Mutating a minibinder against a YhbY family RNA-binding protein

A lone histidine sits at the edge of the binding site on the target, a YhbY family RNA-binding protein from Amygdalobacter. Beside it, isoleucines from a helix and a strand form a hydrophobic patch bordered by lysines and arginines. The structures and binding outcomes described here all come from computation, and none has been measured.

Target sequence: MTSKQRAFLIKLSHTLQANCQIGKAGLVEGNLQQLDAMLDKTELVKANVLPTFDTDLRDLANEIAKDIKAEVVIVIGRKIVFYRHSKELAKKGKALVLPR

Starting binder, 92 residues: SNKVMTLKELKKLAKKMKKSEELAAMFLFYVVEYYGGPPVDFDDPDAIAEALAKQKMTTAQVRAILEDIRPQLPAEDQELVDELLELVDEAD

Computed backbone of the complex, before any changes:
């Protein structure tokens, strides 16, 4: 992901609602399946890490992204933004067009 | 050591920040998520400066954001963050 592409995704994420909550179960299969499904539907997900989940959030973001084959767009405070291209949205002509 | 930045100071900061779209986007994401306010036009440095002034951003707040986003940026943008930190220190 290029710097131009990351800037584009960050700008889009400003208006996103944090519709995904990550707790201690955030590393288990069930929670990853939820995030995986949300990325297929929207390509861009803003997640909130619950305050009771005491971990290094950049390491957590990278671990989750590796597991679901997504990109980490930004980690700030207890929020993580993920991006993943969705073939489902691309078939409908609704996939994000990343700048070159 | 910690003062509310003036509009003039924020205009200098915004103009330099705009040299990197990624840096500006990360900075403004932090401001919106933690200090509130509507999304800002990233192509207009004066709009950025006015938004930061309206939030009464202090030198300590701006410094903290810059230090937090610095390691997430490529090396070229890290140099730009250091230039921005110099502007914050001059304002302090």

The binder lays its second helix across the patch, while a loop reaches target Lys11 and His14 and the fourth helix meets target Arg58 and Val75. Every mutation is in the binder, and each step builds on, and is compared with, the best design so far.

Step 1 changes phenylalanine 29 to tyrosine. In the second helix, Phe29 packs against target Ile10, Ser13, His14, Lys46, Ile74, Ile76 and Val81. Predicted affinity improves, and the mutation is kept. Tyr29 retains most of that packing and hydrogen bonds to target Lys46, which loses its salt bridge to binder Glu33. Binder Tyr30 gains a hydrogen bond to the target's Val75 backbone. A ring with a polar tip probably suits a hydrophobic surface that ends in a lysine.

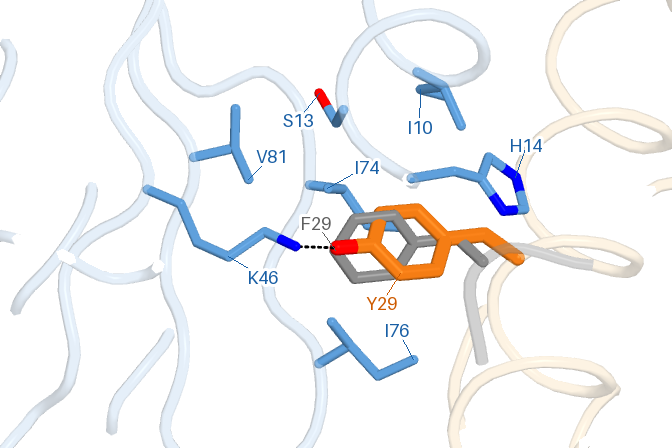
Phenylalanine 29 to tyrosine near target Ile10, His14 and Lys46, with the old side chain gray, the new one orange and target residues blue. Throughout, dashed lines are the polar contacts of just the one model drawn; the description keeps to bonds found in a majority of the models.

Step 2 changes alanine 25 to asparagine. Ala25, one turn earlier, rests on target Ala7 and Ile10. Put simply, the binder is predicted to stick much less tightly. Asn25 hydrogen bonds to the target's Ala7 backbone and still touches Ile10, but that bond may not repay the cost of fitting a larger, polar group into a close nonpolar contact.

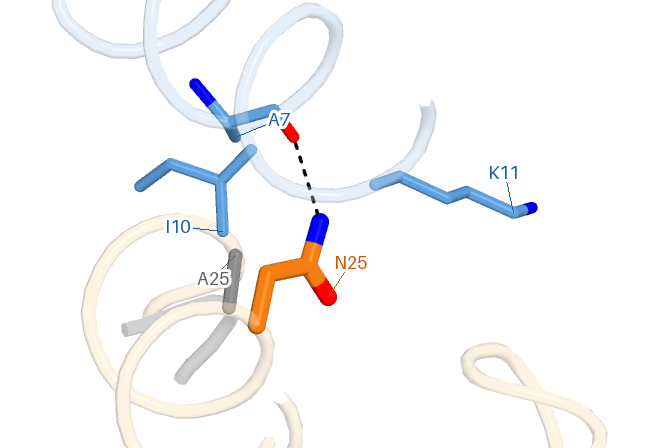
Alanine 25 to asparagine beside target Ala7, Ile10 and Lys11.

Step 3 changes glutamate 21 to proline. Glu21, near the start of the second helix, only grazes target Lys4 and Ala7. The mutation is modelled as affinity-enhancing and carries forward. Pro21 packs against target Ser3 and Lys4, and the backbone of binder Glu22 hydrogen bonds to Ser3. Binder Ala25 and Asp43 also reach target Lys11. Proline fits well in a helix's first turn and may steady this end against the target.

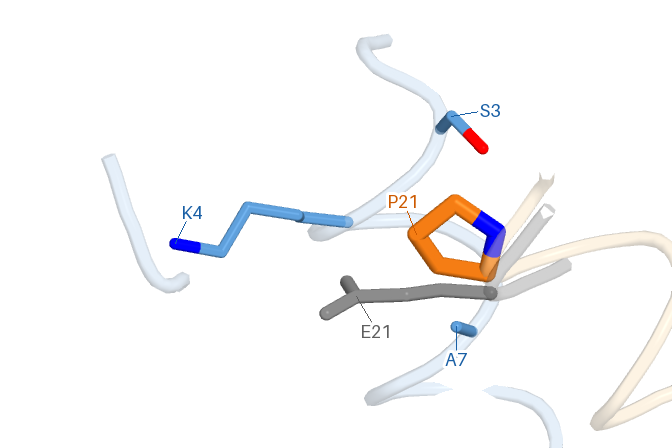
Glutamate 21 to proline beside target Ser3, Lys4 and Ala7.

Step 4 changes lysine 54 to serine, lysine 56 to glutamate and glutamate 67 to arginine. These lie in the third helix, the following loop and the fourth helix, and none has a lasting contact with the target. The prediction flags no real change in affinity, and the set is dropped. The replacements make no steady contacts either, which probably explains the indifference.

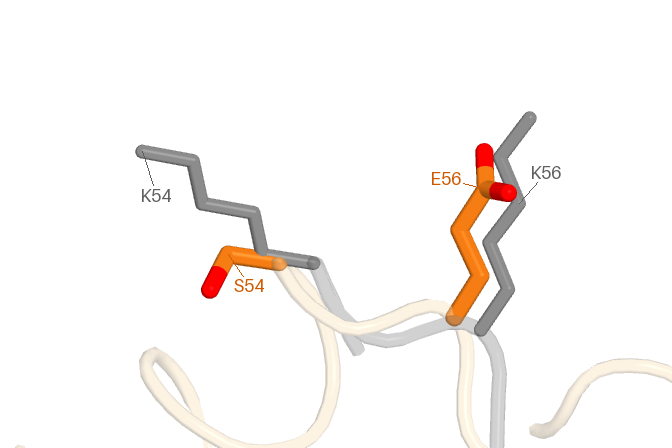
Lysine 54 to serine and lysine 56 to glutamate, with no target residue near enough to draw.

Step 5 changes glutamine 72 to aspartate. Gln72, in the fourth helix, touches target Arg58 and Val75 and hydrogen bonds to the Val75 backbone, while its own backbone bonds to target Arg6. This binder is predicted to engage the target far less tightly. Asp72 gains a salt bridge to Arg58 but loses Val75, and binder Pro21 loses its contacts. Aspartate is shorter and has no side-chain hydrogen to donate, so the charge pair seems a poor trade for the backbone bond.

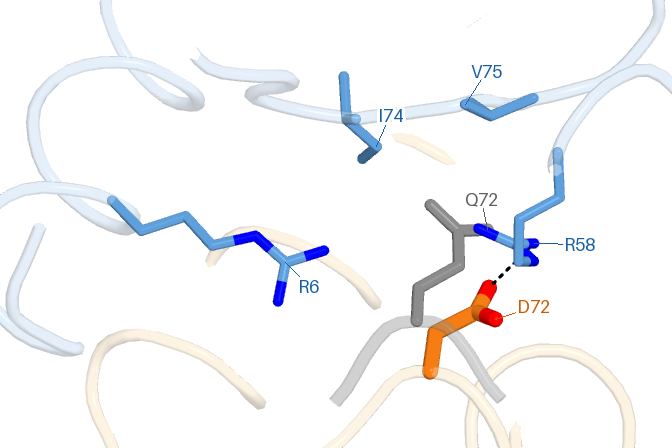
Glutamine 72 to aspartate among target Arg6, Arg58, Ile74 and Val75.

Step 6 changes valine 32 to isoleucine. Val32, in the second helix, touches target His14. The computed verdict is neutral for binding, so valine stays. Ile32 has no steady target contact, which suggests that this peripheral touch contributes little.

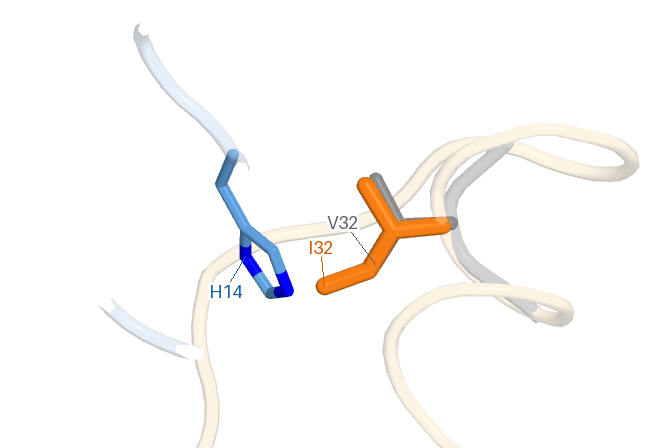
Valine 32 to isoleucine near target His14.

Step 7 changes methionine 26 to histidine. Met26 reaches from the second helix onto target Ile10 and Ile74. Predicted affinity worsens sharply. His26 touches both isoleucines, but the contacts of binder Pro21 and the backbone bond from Glu22 disappear. A rigid, polar ring probably fits this patch poorly and may shift the start of the helix.

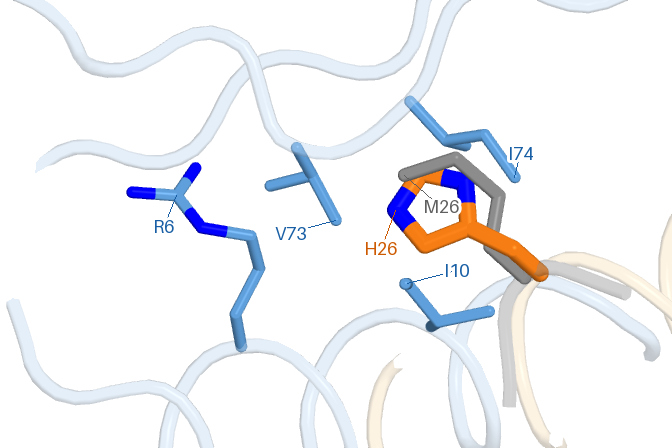
Methionine 26 to histidine among target Arg6, Ile10, Val73 and Ile74.

Step 8 changes serine 20 to asparagine, methionine 26 to tryptophan and glutamine 72 to glutamate. Ser20, in a loop, brushes target Ser3, Met26 lies on Ile10 and Ile74, and Gln72 holds Val75. The binder is expected to stick far more weakly, and it cannot be placed on the target with confidence. Tryptophan's bulk and the loss of glutamine's donor are both plausible causes, but this step cannot separate them.

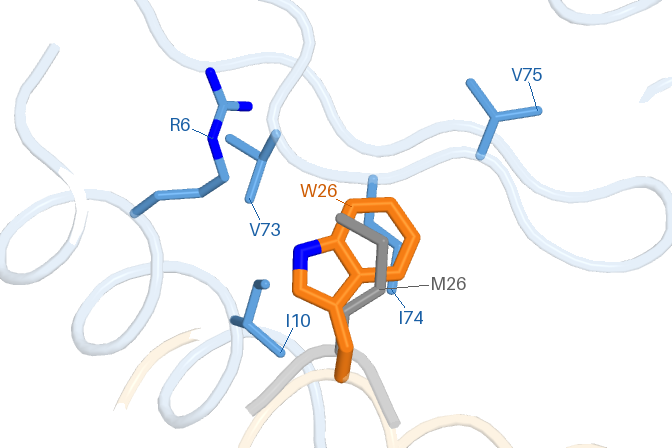
Methionine 26 to tryptophan near target Arg6, Ile10 and Ile74.

Step 9 changes proline 39 to glutamate. Pro39, in the loop after the second helix, makes slight contact with target His14. The mutation is modelled as affinity-neutral and is not kept. Glu39 packs against His14 and hydrogen bonds to it, while binder Ala25 and Asp43 lose target Lys11. The gains and losses may simply cancel.

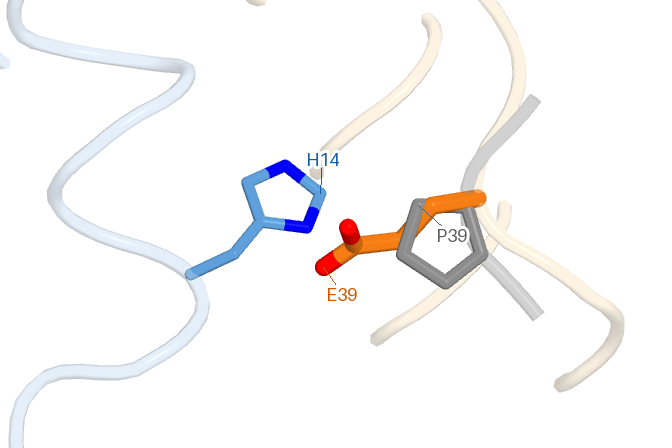
Proline 39 to glutamate beside target His14.

Step 10 changes alanine 25 to isoleucine, tyrosine 30 to arginine and leucine 73 to phenylalanine. Ala25 touches target Ala7, Ile10 and Lys11. Tyr30 covers target Ile74 and Ile76 and bonds to the Val75 backbone, while Leu73, in a loop, skims Arg6. The prediction flags a large affinity loss, with no reliable bound arrangement. Crowding at position 25 or a positive charge on the patch could contribute, though no mutation is isolated.

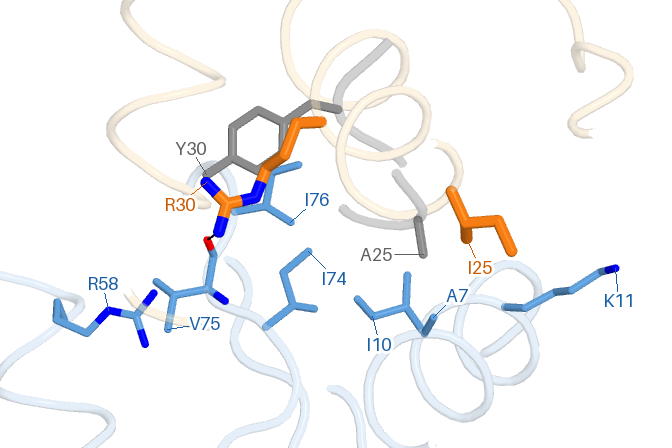
Tyrosine 30 to arginine and alanine 25 to isoleucine near target Ala7, Ile10, Ile74 and Ile76.

Step 11 changes tyrosine 29 to phenylalanine, the starting residue. Tyr29 lies on target Ile10, Ser13, His14, Ile74 and Ile76 and hydrogen bonds to Lys46. The resulting binder engages the target much less tightly in the prediction. Phe29 packs broadly and binder Glu33 regains Lys46, but the hydroxyl's bond is gone, along with the contacts of binder Pro21. Together with step 1, this suggests that the hydroxyl helps seat the whole helix.

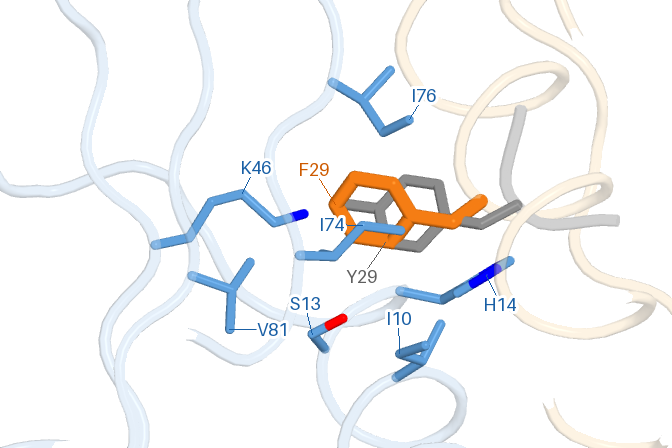
Tyrosine 29 to phenylalanine among target Ile10, His14, Lys46 and Ile76.

Step 12 changes proline 38 to glycine, proline 39 to glutamate and leucine 52 to alanine. Pro38 in the loop and Leu52 in the third helix have no steady target contact, and Pro39 grazes target His14. The computed verdict is stabilizing for binding, and all three carry forward. Glu39 now touches target Thr15. Binder Phe42 gains His14, Met26 gains Arg6 and Tyr34 bonds to the target's Gly77 backbone, while a few contacts, including Val32 with His14, lapse. Removing two prolines may let the loop settle differently. Glu39 alone was neutral in step 9, and no single mutation can be credited.

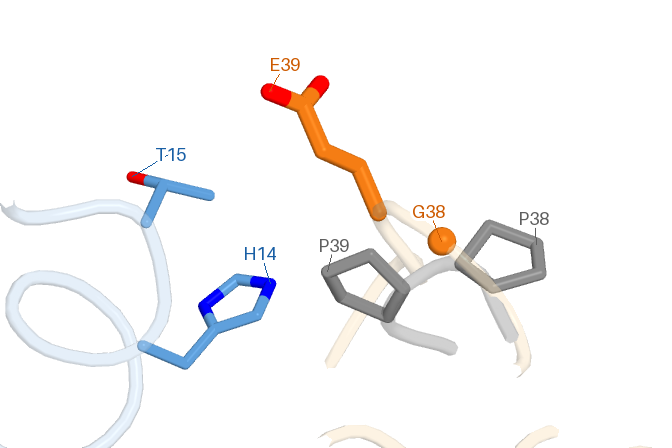
Proline 39 to glutamate and proline 38 to glycine near target His14 and Thr15, with the old binder laid onto the new pose.

Step 13 changes methionine 26 to valine. Met26 now touches target Arg6 as well as Ile10 and Ile74. Predicted affinity drops steeply. Val26 keeps the isoleucines but misses Arg6, and binder Pro21 again loses its contacts. Hydrophobicity alone seems insufficient, as valine is short, branched and less comfortable in a helix.

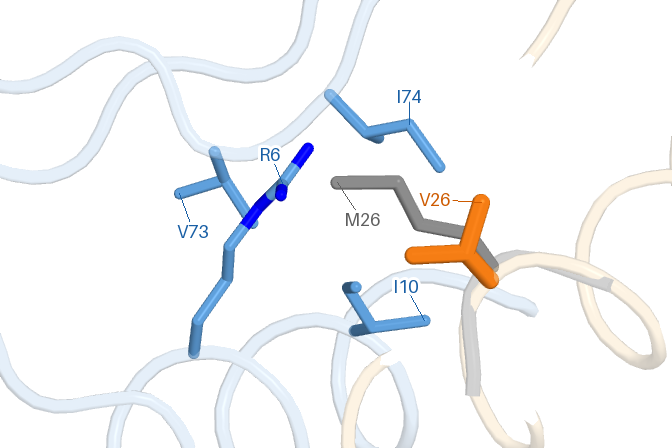
Methionine 26 to valine among target Arg6, Ile10, Val73 and Ile74.

Step 14 changes tyrosine 30 to leucine. Tyr30 packs against target Ile74 and Ile76 and hydrogen bonds to the Val75 backbone. In short, the binder is predicted to stick about as well as before, and tyrosine stays. Leu30 keeps only Ile76, so a hydrophobic contact there may be enough, with the hydrogen bond dispensable.

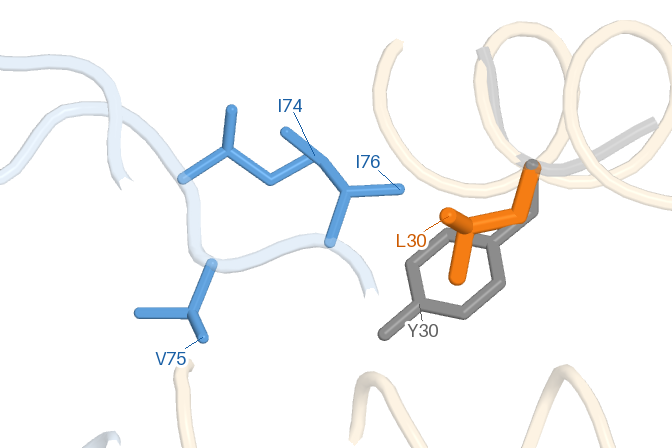
Tyrosine 30 to leucine beside target Ile74, Val75 and Ile76.

Step 15 changes proline 71 to lysine. Pro71, in the fourth helix, leans on target Arg58. The mutation is modelled as affinity-neutral and is set aside. Lys71 also touches Arg58, perhaps with its flexible chain keeping the two positive charges apart.

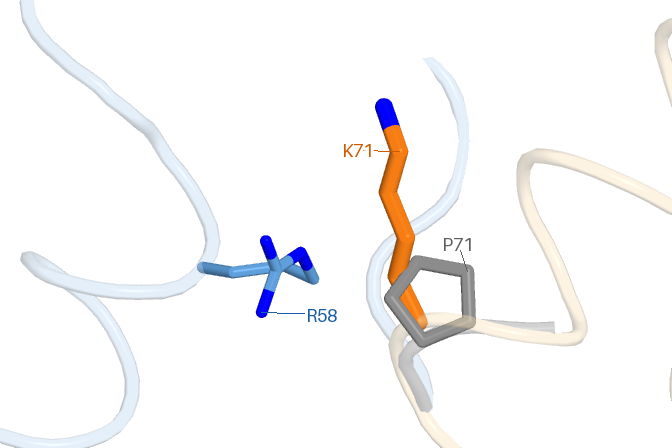
Proline 71 to lysine beside target Arg58.

Step 16 changes glutamine 72 to histidine. Gln72 packs against target Val75 and bonds to its backbone, and its own backbone bonds to target Arg6. The prediction flags a large loss of affinity. His72 touches Arg58 and Val75 but makes neither hydrogen bond, and binder Tyr30 also loses its bond to Val75. As with aspartate, the replacement seems unable to match the reach and geometry of glutamine's amide.

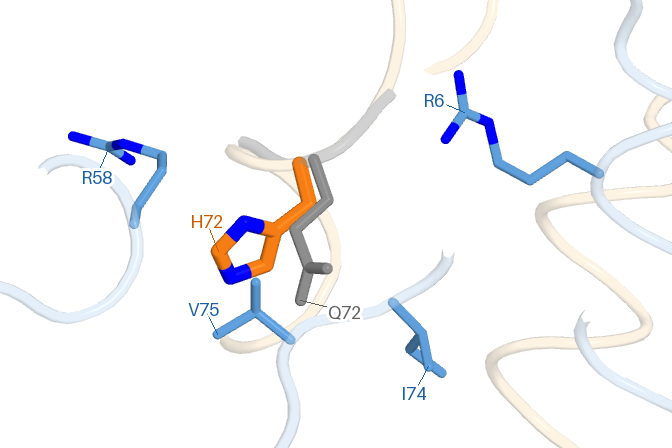
Glutamine 72 to histidine among target Arg6, Arg58, Ile74 and Val75.

Step 17 changes methionine 26 to tyrosine. Met26 spans target Arg6, Ile10 and Ile74. This binder is expected to engage the target far less tightly than the best design so far. Tyr26 keeps the isoleucines but loses Arg6, and neighboring binder Tyr30 comes away from target Ile74 and Val75. The large ring probably disturbs packing that a slender methionine can adapt to.

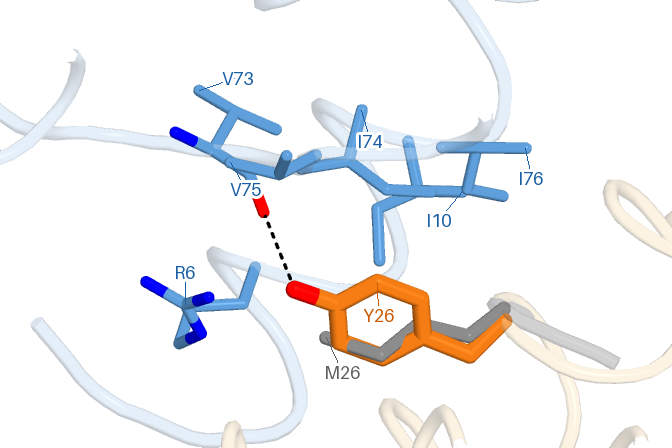
Methionine 26 to tyrosine near target Arg6, Ile10, Ile74 and Val75.

Step 18 changes serine 20 to arginine, methionine 26 to isoleucine and phenylalanine 42 to histidine. Ser20 brushes target Ser3, Met26 covers Arg6, Ile10 and Ile74, and Phe42 packs from its loop against Lys11 and His14. The computed verdict is strongly destabilizing for binding. Arg20 has no steady contact, His42 keeps both partners, Ile26 loses Arg6, and binder Pro21 loses its contacts. The resemblance to step 13 suggests branching at position 26, although the other mutations may contribute.

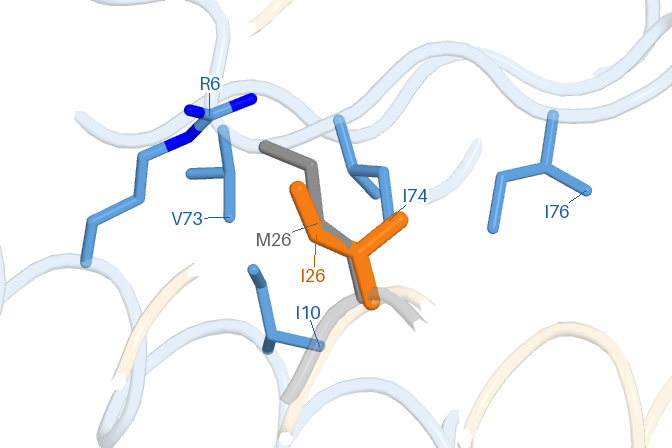
Methionine 26 to isoleucine near target Arg6, Ile10 and Ile74.

The best design overall comes from step 12 and carries Pro21, Tyr29, Gly38, Glu39 and Ala52. It is predicted to bind far better than the starting binder, with a confidently modelled interface.

Final binder: SNKVMTLKELKKLAKKMKKSPELAAMFLYYVVEYYGGGEVDFDDPDAIAEAAAKQKMTTAQVRAILEDIRPQLPAEDQELVDELLELVDEAD

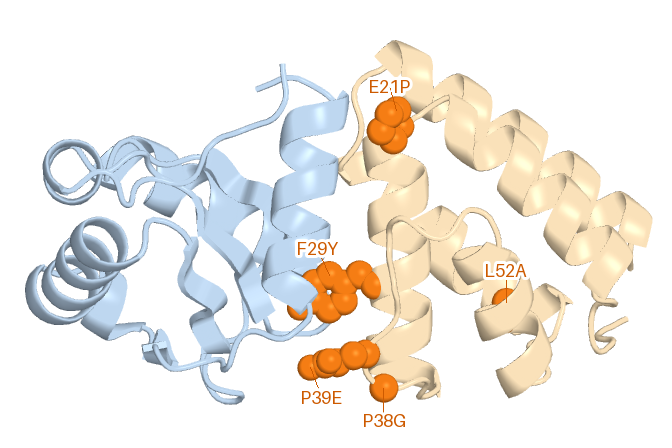
The final complex, with the target pale blue, the binder pale orange and side chains that differ from the start as orange spheres.

The predictions favor a helix fitted closely over target Ile10, Ile74 and Ile76, with polar anchors around it. On the binder, they favor a small side chain at 25, flexible and unbranched methionine at 26, and tyrosine at 29 to cover the patch and reach target Lys46. Position 30 accepts tyrosine or leucine. Proline at 21 helps seat Glu22 against target Ser3 and Arg6, and glutamine at 72 supplies a hydrogen bond to the target's Val75 backbone. The loop carrying Phe42 and Asp43 covers target Lys11 and His14, and does best with Gly38 and Glu39, introduced together with Ala52.

The predictions disfavor rings or branching at 26, asparagine at 25, removing the hydroxyl at 29, and aspartate or histidine at 72. Changes tried at 32, 71 and the sites away from the interface in step 4 make little difference. Although this target is rich in positive charge, a new salt bridge does not appear to make up for disturbing the central fit.